Designing a minibinder against a HEPN domain protein

The target is a HEPN domain-containing protein from Methanocaldococcaceae.

Target sequence: MGFKCEEFKEIADNLPNFKSLPNEGRYRAAIGRYYYYTFLTVRDMIYRVDKREDIEKYYSSGLIHSFIRIYLNKFSKNIGSDELNIASMLLSKLHFLRKLADYNTNEKITYKHVLRAKRYSQSIIEILNNLEYNGVVGFETILKHLKEHGKEEGDEYKYFPRV

Starting binder sequence: QKKRKKSWLEPFFENAIEDLAWLQPLRRRNGGGDDDVREMIQVDLSLVKLLLSINPSLFDNDDVIDLLREFASDFDDDDD

Predicted structure:
């Protein structure tokens, strides 16, 4: 019912083409929208399943940005997934581009930077949607599956990363 | 189809190498004071290491070797 972060992807995909707006400003804004689209998508995949009280503090602070990357990295080790580890690293690279676009006024941001941000965003989402573990497909679905497994063993978060 | 698996990893490897080439002069220009650039170099080096551990045949270009040598002196202390 709330804001759908896919609107950010739509803005990012189209903003670089609005020639009536300043060139570099369009590119910098598009990079930011690719980052926040991707970040919110991953955050929501995690938050819909992982309700542990001790991670709520991250959702209310700027630490949520680094928490999401650490979460993917630790979970990749828990399930032995190189693909998920790659997604974590790509999210770090996308976050770097957003910081460059937002704060670094000395470097020229070009359409190549926008294309990098788009590809990082696409690759992260594709990895997560196609992730497979023990016959279960999809990152959020895997989280749900592991939560049910743990619940059957008396600890619903038994197989979740320690944060 | 084994080539399909190699093909899937190649874009990530190429991108990491392109990033390192792009970041190399940024590291030098700012006098090494840009922590974000240093952090990103480490991310790309870690990604290269991971991809080569999965498929060593990705490492087939002397220009890539020369680029990676430029970052060899950036070895971290183990306590990093």

All structures and binding effects here are computed predictions, not laboratory measurements.

1. What do R29W in the binder's first helix and I54Q in its second do? Predicted binding is greatly reduced. R29 gives up a salt bridge to target E107, and the tryptophan lies against target L100 and N104, hydrogen-bonding to the latter. Q54 replaces packing against target D82 with a hydrogen bond. Binder N15 also loses its hydrogen bonds, and neither substitution can be blamed alone.

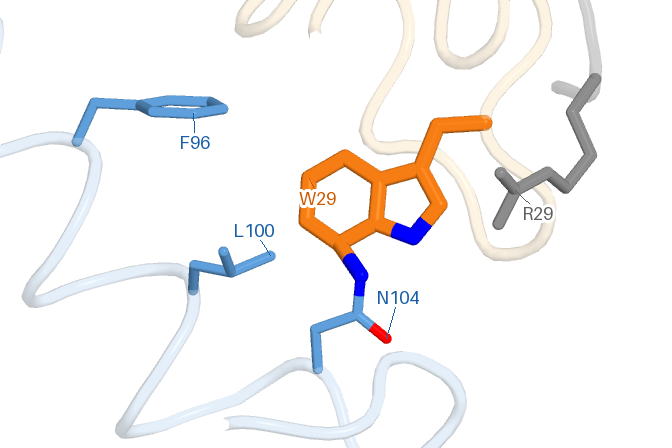
R29W near target F96, L100 and N104, with the old binder overlaid on the new pose, the old side chain gray, the new one orange and target residues blue. In every panel, a dashed line is a polar contact in that particular model; the text goes by what most predictions agree on, which may be fewer bonds.

2. How does a variant with K5R, F12Y and V43T fare? Predicted binding is essentially unchanged, so the starting design remains the incumbent, the best so far. In helix 1, Y12 keeps phenylalanine's contacts with target I86, L90 and S123, suggesting room for a hydroxyl. T43, in helix 2, stays on target M89 and shifts from S92 to K93. Binder loop position 5 makes no lasting contact either way.

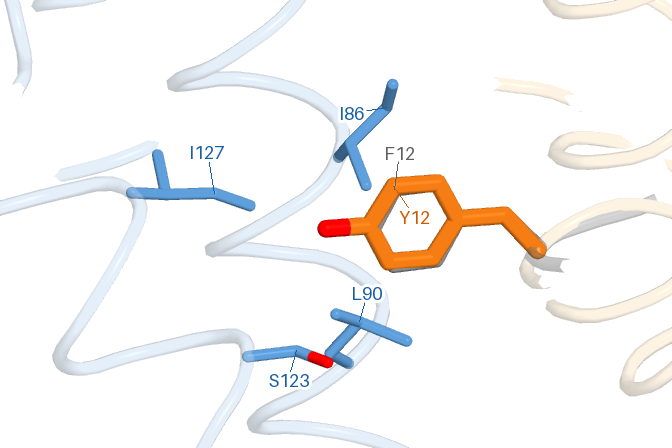
F12Y beside target I86, L90, S123 and I127.

3. What if V43T comes with D44T and L52I, all in helix 2? This variant is superior by the score and becomes the incumbent, carrying all three forward. T43 again touches target M89 and K93, while T44 hydrogen-bonds to K93 in place of aspartate's salt bridge. Position 52 stays off the target. A neutral partner may suffice because binder D19 already pairs with that lysine, though no substitution is isolated.

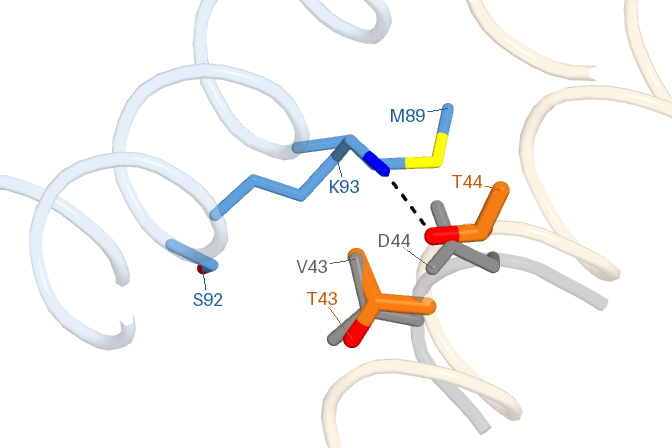
V43T and D44T with target M89, S92 and K93.

4. What follows from F12N, R29A and L47D? They are predicted to impair binding. N12 only grazes target I86 and L90, where the ring sat firmly, and A29 cannot reach target E107. In helix 2, D47 gains a salt bridge to target K93 but leaves I86. Placing polar groups against a hydrophobic patch plausibly costs more than the new charge pair returns.

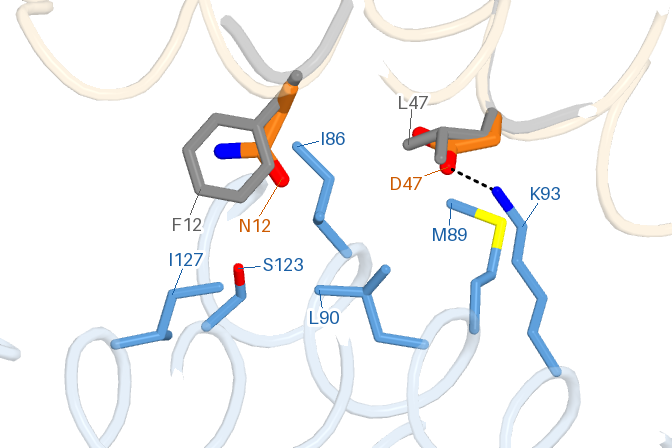
F12N and L47D among target I86, M89, L90 and K93.

5. How do E18W and L23F in helix 1 perform with the loop substitution D34E? The variant is predicted to bind far more weakly. W18 rests on target R116, abandoning glutamate's salt bridge to R119. F23 makes fuller contact with target F96 than leucine did, and position 34 remains unengaged. Binder W8 and F12 both lose target I86, so the added bulk may shift the helix.

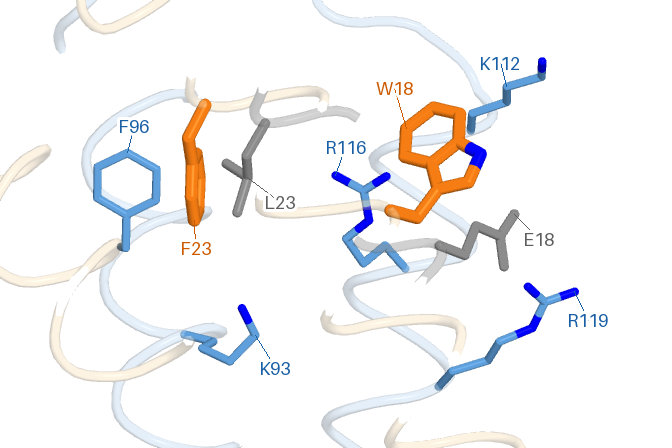
E18W and L23F near target F96, R116 and R119.

6. What happens with N15G and M40A? Predicted binding is reduced. Glycine in helix 1 loses asparagine's contact with target R119 and may also loosen the helix. In helix 2, M40 spans target K93, F96 and Y120, whereas alanine reaches only F96. Thinner packing is a likely cause.

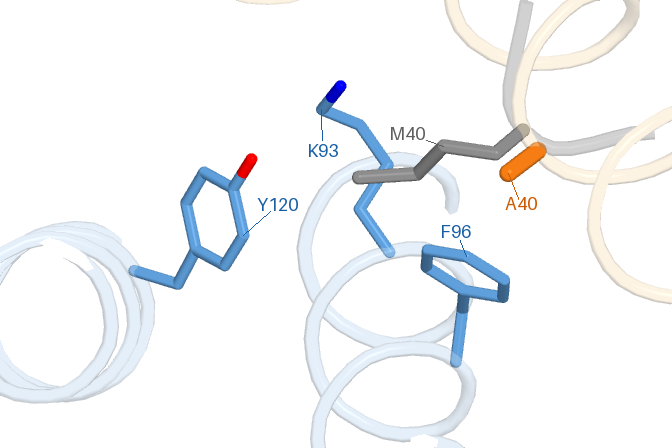
M40A opposite target K93, F96 and Y120.

7. What comes of W8Y, D19Q and M40L? The variant is far inferior by the score, and its placement is too uncertain to read contacts from. In the incumbent, W8 lies on target E83 and I86. D19, in helix 1, forms salt bridges with target K93, R116 and R119 and a hydrogen bond with Y120. Neutral glutamine cannot replace those charge pairs, a plausible cause, although branched L40 may also fit less well than methionine.

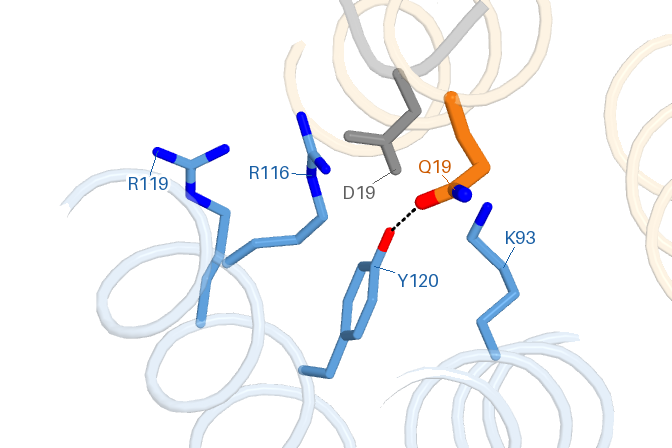
D19Q with target K93, R116, R119 and Y120.

8. Do K5R and L58F make a difference? Predicted binding stays about level. R5 now forms a salt bridge with target E83, while binder W8 loses touch with target I86. Position 58, in helix 3, is off the interface before and after. A charge pair from an exposed loop may be worth little.

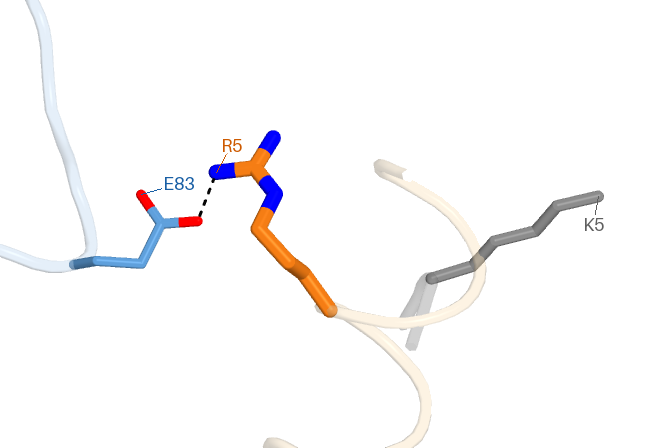
K5R beside target E83.

9. Where do E18D, R29Y and L51V lead? The score hardly moves. D18 keeps a salt bridge, switching from target R119 to R116. Y29 loses the bridge to target E107, and V51, in helix 2, loses a faint contact with target I86. R29's charge pair therefore looks dispensable, which makes it a weak explanation for variants 1 and 4.

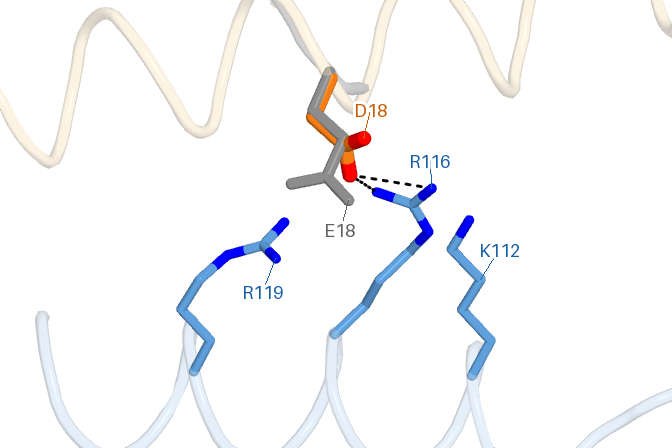
E18D near target K112, R116 and R119.

10. What is the effect of F12L, M40H and L50R? The variant is predicted to bind more weakly. L12 slides from target I86 and I127 toward R119 and Y120, and H40 loses target Y120. In helix 2, R50 adds a salt bridge to target D82 and a hydrogen bond to N85, where leucine simply packed. Binder W22 also loses target L97 and H113, so the polar gains may not offset poorer packing.

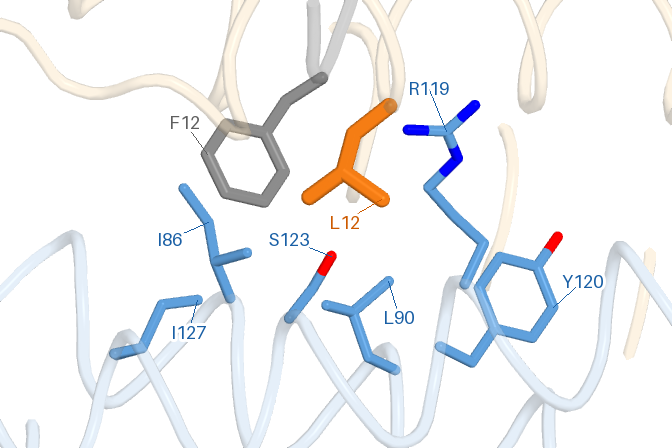
F12L among target I86, L90, Y120 and I127.

11. How does the incumbent respond to W8N and T43V? Predicted binding is about the same. N8, in helix 1, gives up tryptophan's contacts with target E83 and I86, so these appear optional. V43 keeps target M89 and K93 and regains S92. Together with variant 2, this suggests that threonine at 43 was not the main source of the gain in variant 3.

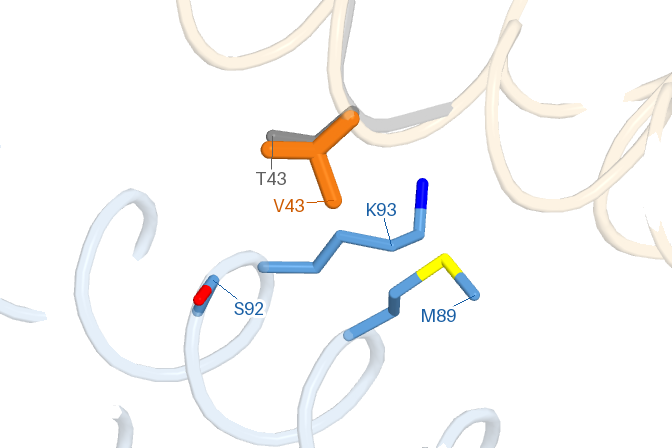
T43V against target M89, S92 and K93.

12. What about N30Y and L47I? Predicted binding is improved, and both pass into a new incumbent. In helix 1, N30 had no lasting contact, but the longer tyrosine hydrogen-bonds to target loop residues N104 and E107 and lies against E107. I47 keeps target M89 and leaves I86, which binder L50 now covers. The new loop anchor is an appealing explanation, but it is never tested without I47.

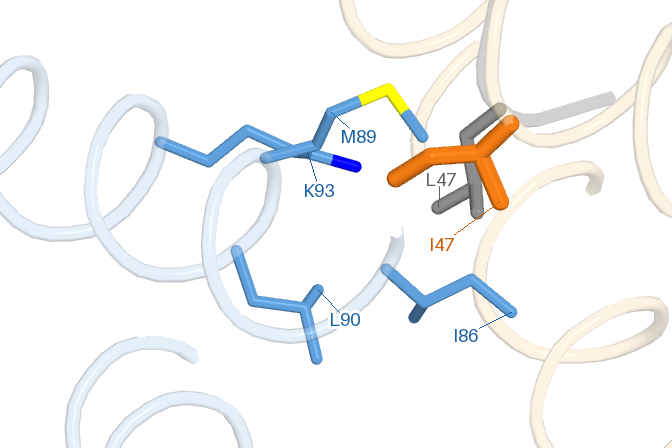
L47I near target I86, M89, L90 and K93.

13. What do F12Y and V37I bring? Predicted binding is effectively unchanged. Y12 retains target I86, L90 and I127, though not S123. In helix 2, I37 sits on target F96 just as valine did. Both preserve the character of the side chain, which probably explains the tolerance.

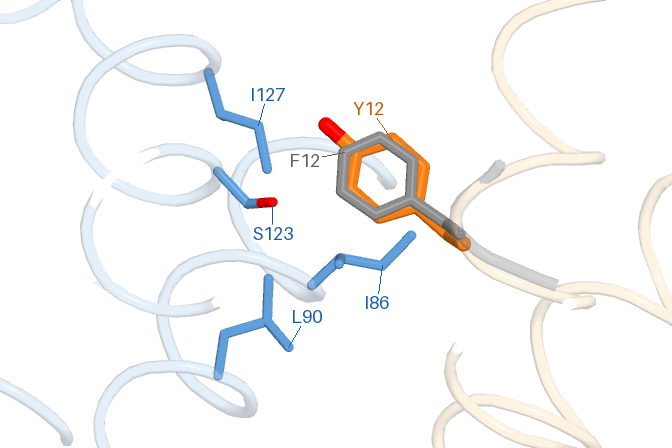
F12Y with target I86, L90, S123 and I127.

14. How do W22D and I54N turn out? They are predicted to impair binding severely. In helix 1, W22 lays its broad ring on target L97, H113 and R116, while aspartate trades all that for a salt bridge to K112. N54 hydrogen-bonds to target D82 instead of packing there. Losing the ring is a likely cost, but position 54 also turned polar in variant 1 and may share the blame.

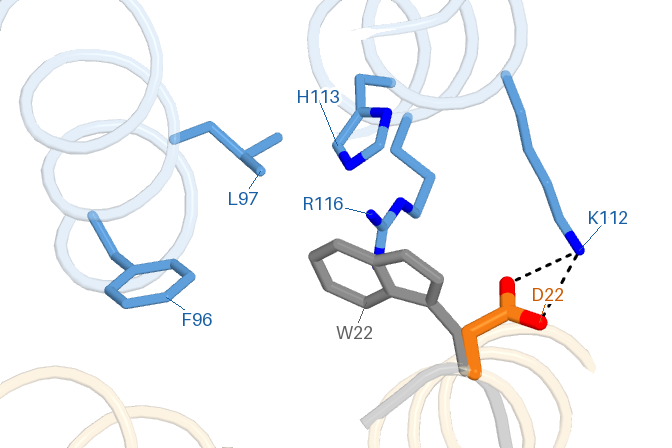
W22D near target L97, K112, H113 and R116.

15. What results from D19I, I47V and I54N? The variant is greatly inferior by the score, with no reliable binding arrangement. Isoleucine cannot supply D19's charge pairs with target K93, R116 and R119. V47 shortens the side chain that met target M89, and N54 again replaces the one packed on target D82. As in variant 7, losing D19 coincides with losing a dependable placement, though other substitutions accompany it.

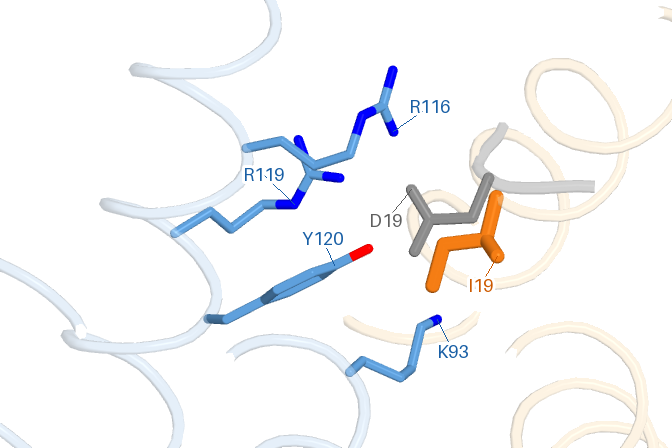
D19I near target K93, R116, R119 and Y120, with the variant overlaid on the earlier design's pose.

16. Do K5R and Q42R matter? Predicted binding shows no real change. Neither binder loop position 5 nor helix 2 position 42 holds a contact before or after. The bridge to target E83 from variant 8 does not recur, suggesting that it is fleeting.

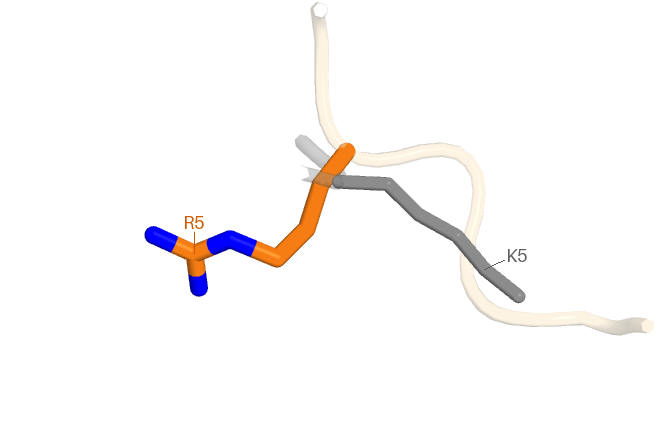
K5R, with no target residue close enough to be drawn.

The best design is variant 12, which carries N30Y, V43T, D44T, L47I and L52I. It is far superior to the start by the score, and its interface is predicted with confidence.

Final binder sequence: QKKRKKSWLEPFFENAIEDLAWLQPLRRRYGGGDDDVREMIQTTLSIVKLLISINPSLFDNDDVIDLLREFASDFDDDDD

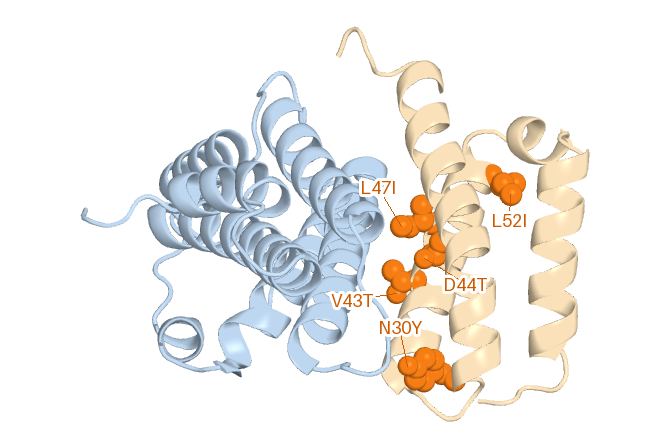
The final complex, with the target pale blue, the binder pale orange and side chains that differ from the start shown as orange spheres.

What does this target want from a binder? Substitutions came in groups, so each preference is an inference. On binder helix 1, the predictions favor aspartate at 19, facing target K93, R116, R119 and Y120, with either acid at 18. They favor phenylalanine or tyrosine at 12 over target I86, L90 and I127, tryptophan at 22 over target L97 and H113, and tyrosine at 30 reaching target N104 and E107.

On helix 2, they favor methionine at 40 across target K93, F96 and Y120, threonine at 44 beside target K93, isoleucine at 47 on target M89, and hydrophobic residues at 50 and 54 near target D82. Binder positions 5, 8, 29, 37 and 43 tolerate at least some change. The predictions argue against removing the charge at 19, adding bulky rings at 18 and 23 together, and trading buried packing for a new salt bridge or hydrogen bond.